# A nanobody against a DUF6702 family protein

Our target is a DUF6702 family protein from an unclassified Psychrosphaera, possibly just one domain of it. The structures are models and the changes in binding are computed estimates, with no experiment behind either.

Here is the target: MTYRWFTLIPFLIVLLMSNSAAAHKLKSAFSIVLFNERTGFLEVMHRYSLHDAEEAAQELFKGKSDIIDDPKTQQKFADYIMSNFQIRDENKQPIPLNFVGSQNDAGYFWIYQDYKLTRQYKWIEIKQLALTELWREQMNAVNVENSGQTSTVTFSAGDNWQRVITQVNSKLN

And here is the starting nanobody: QVQLQESGGGLVQAGGSLRLSCAASGSTFSIRVMGWYRQAPGKQREFVAISFGSFTFYAGSVKGRFTISRDNAKNTVYLQMNSLEPEDTAVYYCNVLRGIEQYWGQGTQVTVSA

In silico complex, binder last:
Amino acid sequence: MTYRWFTLIPFLIVLLMSNSAAAHKLKSAFSIVLFNERTGFLEVMHRYSLHDAEEAAQELFKGKSDIIDDPKTQQKFADYIMSNFQIRDENKQPIPLNFVGSQNDAGYFWIYQDYKLTRQYKWIEIKQLALTELWREQMNAVNVENSGQTSTVTFSAGDNWQRVITQVNSKLN
Amino acid sequence: QVQLQESGGGLVQAGGSLRLSCAASGSTFSIRVMGWYRQAPGKQREFVAISFGSFTFYAGSVKGRFTISRDNAKNTVYLQMNSLEPEDTAVYYCNVLRGIEQYWGQGTQVTVSA
């Protein structure tokens, strides 16, 4: 007599639930990079939990760490995020993102950037290492949205440039 | 340097609809982020919706009932409010971001009767 049905299901469920619970406490950030063909802009949004942004500002800027009420602290944090988020083209030349605005709202700190597209790209390379020097568990996710397709790349401490294919069709040239 | 003018507020019965408009004028170049906030009597101003390029974000209490849209050629943002509830009663403010600067309108009253 061989019984194997009961040992697989409970074990898998426990493992999946444990991983999901741990993910709720991770230091994390989220960004979207959108190629907006209708406007002709590359549109970028960054989202950090306001709690994490406040803690980071206290570590990074010491003694001037009121991200909630101090516009200078908000600007310093936005500048830090933007200096640690980079996009480059096929020739490793920077794509120079413009600062559009930032705000703290709904429990998050938001940073907005854009860039007027002058051509199509075969691929871009992204590096998003913000806060990874403060927290080894920091996980930065970046969604790249182009022509209805979404690619996701993630960054942890010690990661480097990651390539995202952005050419949709051979007729683009 | 940016002036904001809201319109479209008023009195409406529960379950009804209103459409708010907000036009930006003055130094309007590079306005990419526009949105709506609201303030009920005795409460703090709260986020309602924001538009940045193709991105739209909503407060949980209005998601599925309210729709933000914009006409970039006119520097105008709209808020379509459907299935209105008495708890939506507030002064609604238009908001624009330029860098870390925020610009606010004078507000428009929305009153939802039971």
């Amino acid at each position: 007599m061989t019984y194997r049905w009961f040992t697989l299901i409970p074990f898998l469920i426990v493992l999946l639930m444990s991983n999901s619970a741990a993910a709720h406490k991770l230091k994390s950030a989220f960004s979207i990079v959108l190629f907006n063909e209708r406007t002709g802009f590359l549109e970028v949004m960054h989202r950090y939990s306001l709690h994490d942004a406040e803690e980071a500002a206290q570590e990074l800027f010491k003694g001037k760490s009121d991200i909630i009420d101090d516009p200078k602290t908000q600007q310093k944090f936005a500048d830090y995020i933007m200096s640690n988020f980079q996009i480059r083209d096929e020739n490793k030349q920077p794509i120079p993102l413009n600062f559009v605005g930032s705000q703290n709202d709904a429990g998050y700190f938001w940073i907005y950037q854009d860039y007027k597209l002058t051509r199509q790209y075969k691929w871009i390379e992204i590096k998003q290492l913000a806060l990874t020097e403060l927290w080894r568990e920091q996980m930065n996710a970046v969604n790249v949205e182009n022509s209805g397709q979404t690619s996701t790349v993630t960054f942890s401490a010690g990661d480097n440039w990651q390539r995202v294919i952005t050419q949709v069709n051979s007729k683009l040239n | 340097q940016v002036q904001l003018q809201e319109s479209g507020g008023g009195l409406v019965q529960a379950g009804g609809s209103l459409r708010l408009s907000c036009a930006a004028s003055g130094s309007t170049f590079s306005i990419r982020v526009m949105g709506w906030y609201r303030q009920a009597p005795g409460k703090q101003r709260e986020f309602v919706a924001i538009s940045f390029g193709s991105f739209t974000f909503y407060a949980g209490s209005v998601k599925g009932r309210f729709t933000i849209s914009r006409d970039n050629a006119k520097n105008t943002v709209y808020l379509q409010m459907n299935s209105l509830e008495p708890e939506d009663t507030a002064v609604y403010y238009c908001n624009v971001l330029r860098g870390i600067e925020q610009y606010w309108g004078q507000g428009t009253q929305v009153t939802v009767s039971a």

Numbering runs sequentially along each chain, without an antibody scheme. The nanobody sits on the target's strands. Its CDR1 contributes R32, which forms salt bridges with target E43 and D114, while CDR2 lays down the rings of F52, F55 and F57. CDR3 hydrogen-bonds to the target's backbone, and framework Y37 and F47 meet target D105.

Each variant is compared with the parent, meaning the best design so far.

## CDR2 and its neighbors

We begin with F to T at position 52 and F to L at position 57. In the parent, F52 packs against target E43, V100 and Y112, and F57 against target W110. Predicted affinity falls sharply, and the model cannot place the nanobody reliably. Both replacements are smaller, so lost packing is a plausible cause.

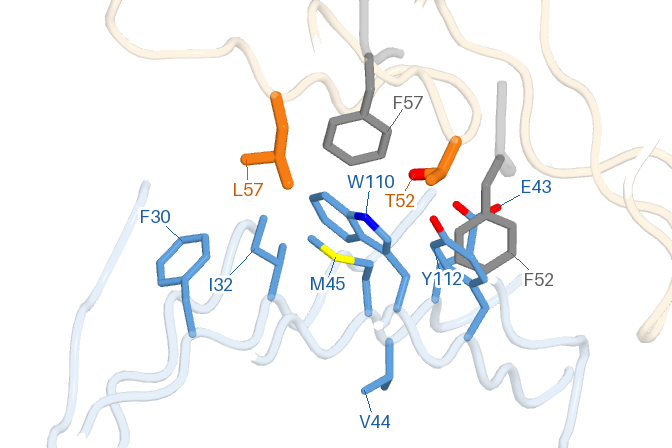
F to T at 52 and F to L at 57, near target W110 and Y112, with old side chains gray, new ones orange and target residues blue. Here and below, any dashes link polar atoms that lie close in one sampled model; the description keeps to bonds found in a majority of the models.

Next come F to Q at position 52, G to Y at 53 and F to Y at 55. The glycine grazes target E43, and F55 rests on target I32, L34, E43 and M45. The result is a steep fall in predicted affinity, with no dependable pose. Adding polar groups over largely hydrophobic surface may be costly.

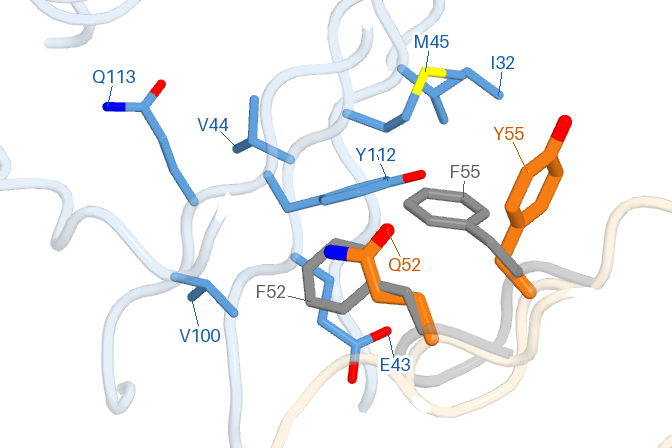
F to Q at 52 and F to Y at 55, laid onto the parent's pose near target I32, M45 and Y112.

Now take G to T at position 53 and S to T at 54. Beside the glycine's light contact, S54 hydrogen-bonds to target N36 and, through its backbone, to target E43. Predicted affinity falls a long way, and the binding geometry becomes uncertain. Threonine keeps serine's hydroxyl, but two branched side chains may strain this turn.

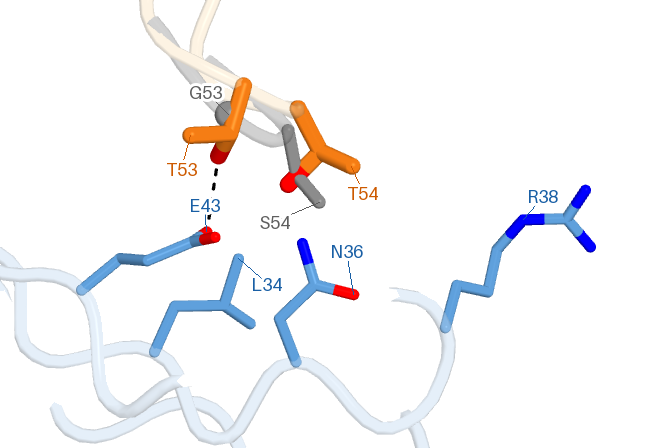
G to T at 53 and S to T at 54, near target N36, R38 and E43.

Another variant combines I to W at position 50, G to D at 53 and R to K at 98. The old residues only brush the target: I50 at Q103 and Y112, G53 at E43, and R98 at V100. Predicted affinity drops heavily, leaving no trustworthy pose. Tryptophan may need too much room, and aspartate could repel target E43.

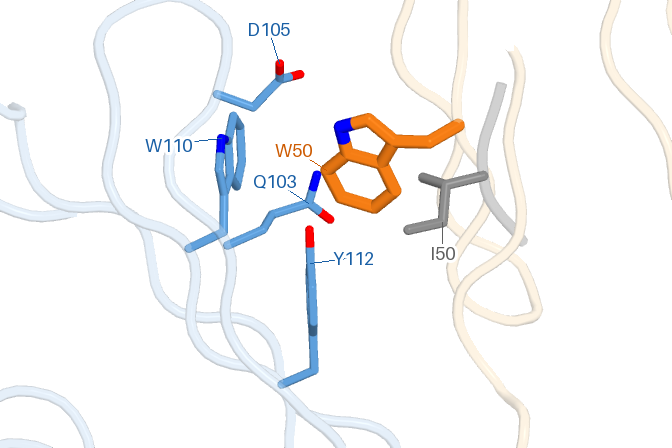
I to W at 50, near target Q103, W110 and Y112.

Consider S to I at position 54 with G to P at 99. The serine bonds to target N36 and E43, while G99 makes backbone-to-backbone hydrogen bonds with target V100 and S102. We get far lower predicted affinity and an unresolved pose. Isoleucine lacks the hydroxyl, and proline has no backbone NH to donate, so either could disrupt the bonding.

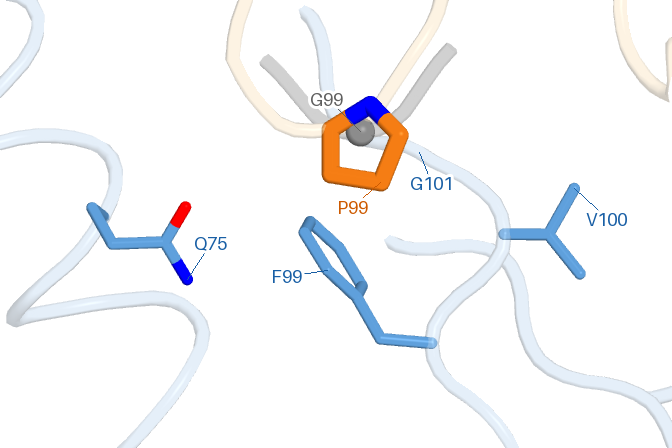
G to P at 99, laid onto the parent's pose near target F99, V100 and G101.

Then we have V to W at position 33, F to N at 52 and S to N at 54. V33 and F52 both lean on target Y112, and S54 bonds to target N36 and E43. Predicted affinity falls steeply, without a credible pose. Enlarging one neighbor of that tyrosine while shrinking the other may spoil the fit.

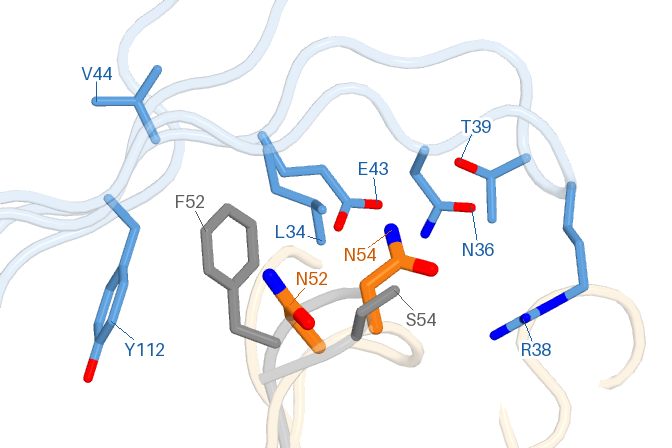
F to N at 52 and S to N at 54, laid onto the parent's pose near target N36, E43 and Y112.

## The contacts around target W110 and V100

We turn to F to K at position 57 and I to S at 100. F57 lies against target W110, and the binder's I100 against target P71, Q75 and F99. Predicted affinity rises, and this variant becomes the parent.

K57 still packs on the tryptophan and adds a salt bridge to target D105, while S100 only skims target Q75 and F99. Elsewhere, the binder's F55 trades target I32 and L34 for W110 and Y112, and its S54 gains a hydrogen bond to target R38. Lysine plausibly suits this spot by pairing a hydrocarbon stem with a charged tip, though the two substitutions cannot be judged separately.

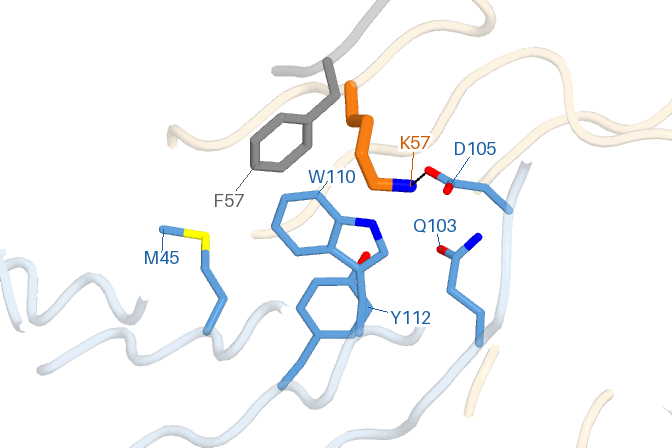
F to K at 57, near target D105 and W110.

On this parent we try K to N at position 57 and G to W at 99. The lysine touches target D105 and W110, and the glycine's backbone bonds to target V100. Predicted affinity plunges, and no pose is convincing. Asparagine cannot make the salt bridge, and tryptophan may crowd the close backbone approach.

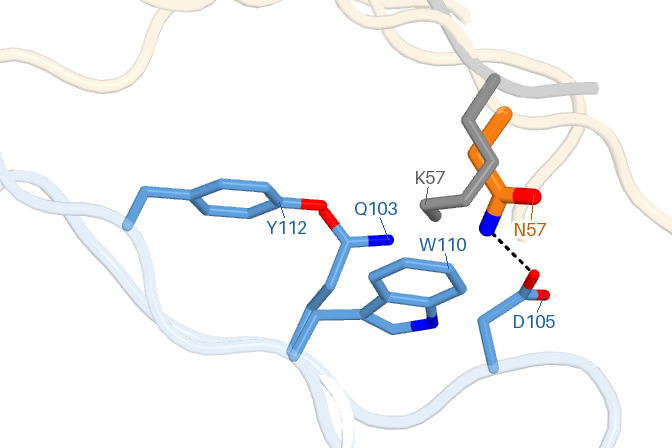
K to N at 57, near target D105 and W110.

Next are R to L at position 32, F to I at 55 and R to L at 98. R32 pairs with target E43 and D114 and packs on F41 and V100. F55 covers target M45, W110 and Y112, and R98 grazes target V100. There is a large fall in predicted affinity, with the placement in doubt. Losing R32's salt bridges is one likely explanation.

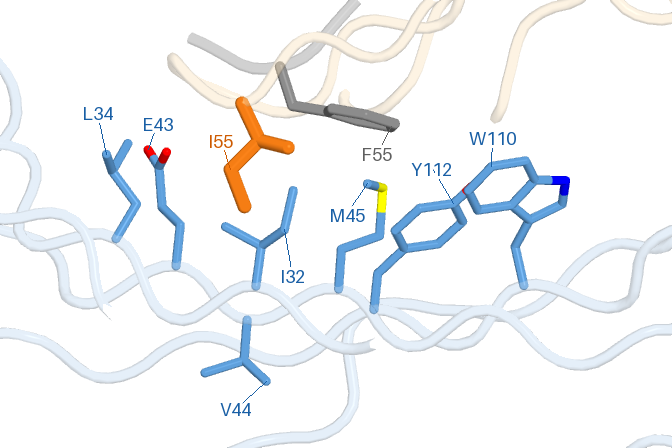
F to I at 55, near target M45, W110 and Y112.

Now we combine S to G at position 54, F to I at 55 and Q to P at 102. S54 hydrogen-bonds to target N36 and R38, F55 covers target M45, W110 and Y112, and Q102 lightly touches target S102. Predicted affinity rises sharply, so all three substitutions carry forward.

The pose shifts. G54 bonds through its backbone to target E43, I55 settles among target I32, L34, E43, V44 and M45, and P102 makes no lasting contact. The binder's R45 takes over the salt bridge to target D105 from K57, while its Y37 and F47 gain target A106 and W110, respectively. Glycine's flexibility may help isoleucine seat itself. Notice that the previous variant also had I55, so the accompanying substitutions matter.

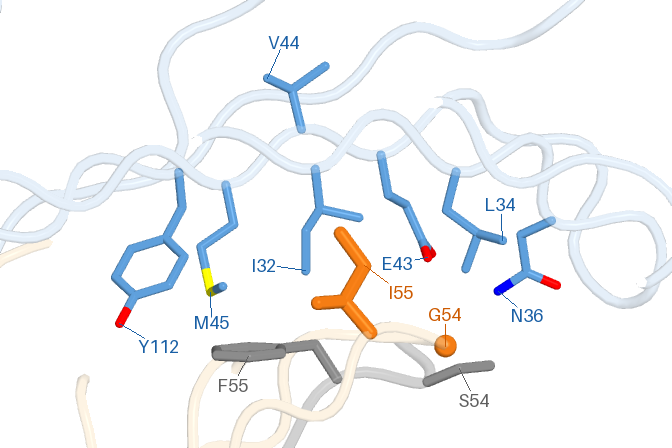
F to I at 55 and S to G at 54, near target I32, L34, E43 and M45.

## Around target Y112

From here we make I to Y at position 50, L to F at 97 and S to H at 100. I50 packs on target W110 and Y112, L97 on target Q103 and Y112, and S100 now hydrogen-bonds to the backbone of target S102. Predicted affinity falls far, and the pose is no longer well defined. Three added rings may overfill the interface.

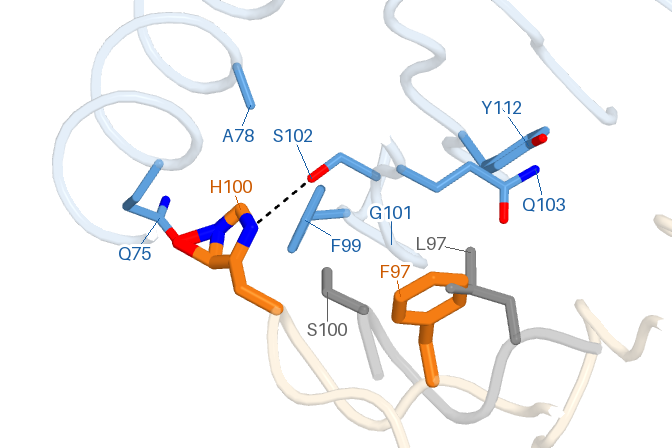
S to H at 100 and L to F at 97, near target S102, Q103 and Y112.

The next variant has R to L at position 32, F to Y at 52 and G to A at 99. R32 contacts target V100 and D114, F52 sits among target E43, V44, V100, Y112 and Q113, and G99 skims target residues 100 to 102. Predicted affinity ends up much lower, with no reliable pose. Leucine forfeits the salt bridge, and tyrosine's hydroxyl may not fit.

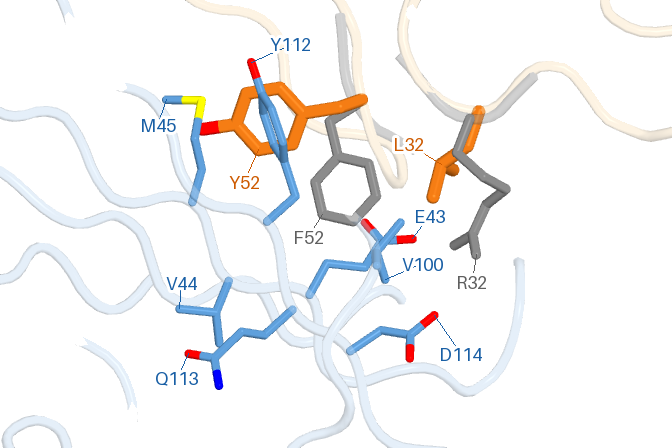
F to Y at 52 and R to L at 32, laid onto the parent's pose near target Y112 and D114.

What about V to I at position 33 with G to N at 53? The valine packs on target Y112, and the glycine brushes target N36 and E43. Predicted affinity falls markedly, and the model cannot settle on a pose. Every replacement of G53 has come with such a fall, suggesting that the turn needs glycine, although none was tested alone.

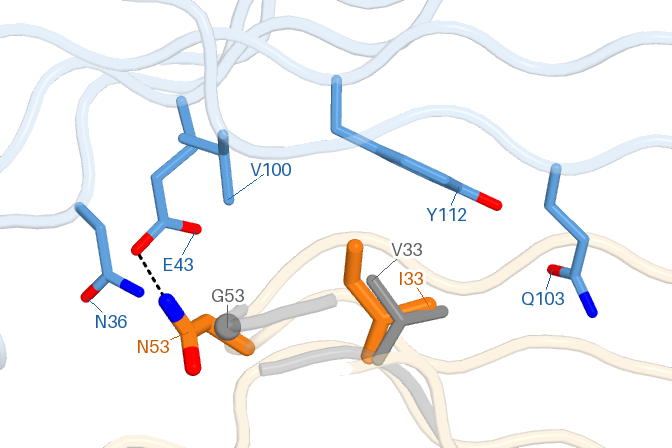
V to I at 33 and G to N at 53, near target N36, E43 and Y112.

We move to F to I at position 52, I to N at 55 and L to Y at 97. F52 and L97 both contact target Y112, and I55 covers the patch around target I32, L34 and M45. A large fall in predicted affinity follows, and the pose is doubtful. Isoleucine probably cannot replace a flat ring, and asparagine is a poor match for a nonpolar patch.

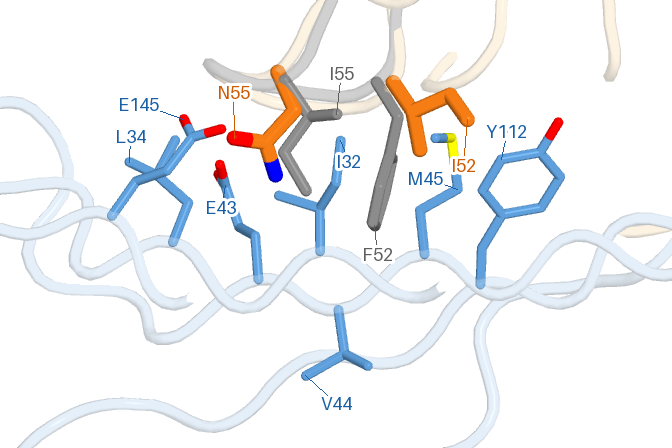
F to I at 52 and I to N at 55, laid onto the parent's pose near target L34, M45 and Y112.

Then come F to Y at position 52, I to S at 55 and S to Y at 100. The parent's residues contact, respectively, the surface around target Y112, the patch around target L34, and the backbone of target S102. Predicted affinity drops steeply, with no secure placement. Serine would leave the patch poorly covered, and either tyrosine might crowd its neighbors.

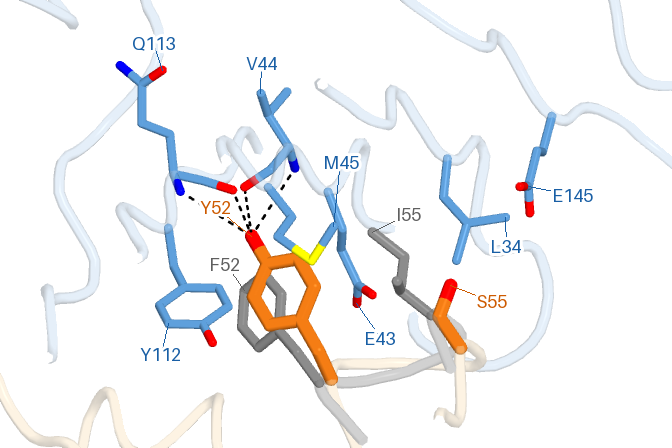
F to Y at 52 and I to S at 55, near target L34, M45 and Y112.

## CDR1 and the edges of the site

In CDR1 we make F to D at position 29 and S to G at 30. Neither old residue touches the target steadily. Predicted affinity rises, giving us a new parent. D29 and G30 make no steady contact either, although the binder's N95 gains a hydrogen bond to target Q103. The effect may be indirect, since local contacts do not explain it.

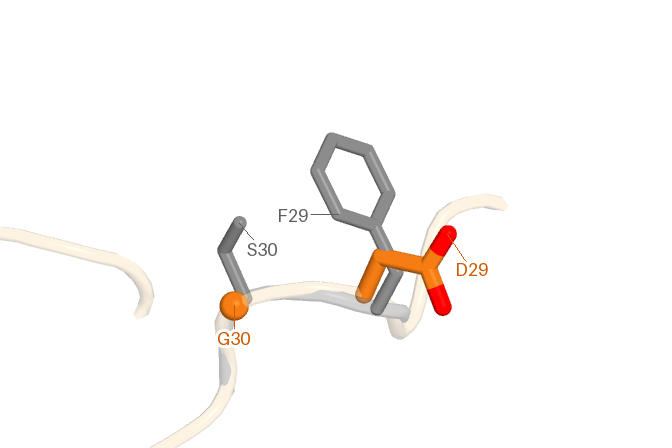
F to D at 29 and S to G at 30, with no target residue close enough to draw.

Now take I to F at position 55 and S to I at 100, both returns to starting residues. I55 packs on target I32, L34, E43, V44 and M45, and S100 bonds to the backbone of target S102. Predicted affinity falls sharply, and the parent stays.

F55 touches the same residues as isoleucine, while I100 exchanges the hydrogen bond for packing on target P71 and Q75. The binder's R32 regains its salt bridge to target E43, but R45 loses its bridge to target D105, and Y37 and F47 lose target A106 and Y108, respectively. The larger side chains may disturb how the framework sits.

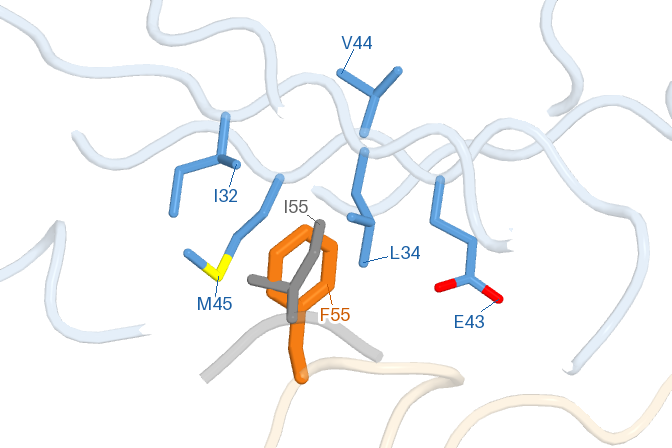
I to F at 55, near target I32, L34 and M45.

## What this target asks of a binder

The best design carries D29, G30, G54, I55, K57, S100 and P102. Its modeled interface is confident, and its predicted affinity is far above the starting design's.

Here is its sequence: QVQLQESGGGLVQAGGSLRLSCAASGSTDGIRVMGWYRQAPGKQREFVAISFGGITKYAGSVKGRFTISRDNAKNTVYLQMNSLEPEDTAVYYCNVLRGSEPYWGQGTQVTVSA

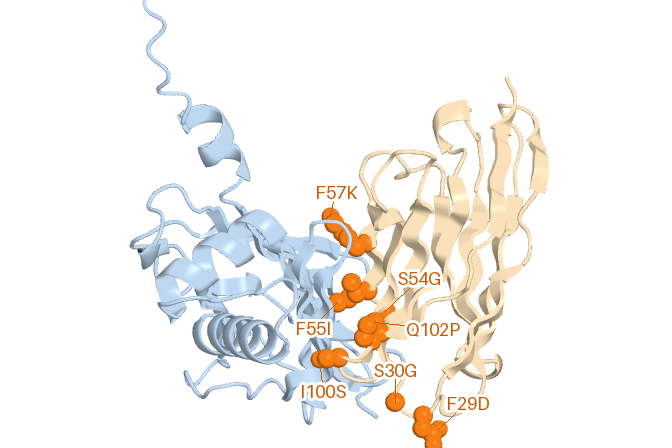
The whole final complex, with the target pale blue, the binder pale orange and side chains that differ from the start as orange spheres.

The predictions favor a closely fitted hydrophobic center. The binder's F52, V33 and L97 gather around target Y112, its I55 covers target I32, L34 and M45, and its F47 and I50 meet target W110. Its K57 packs on target F30, M45 and W110, though with a potentially unfavorable like charge nearby in target R47.

Around that center, they favor arginines at binder positions 32 and 45, paired with target D114 and D105. They also favor hydrogen bonds from the binder's G54 backbone, N95 and S100 to target E43, Q103 and S102, respectively.

The models argue against replacing the binder's F52, G53 or G99, removing the charge at 32, putting small polar residues at 55, or adding bulk at 33, 50, 97 and 100. Because every variant changed several residues, these are predicted patterns, and no single substitution's contribution is established.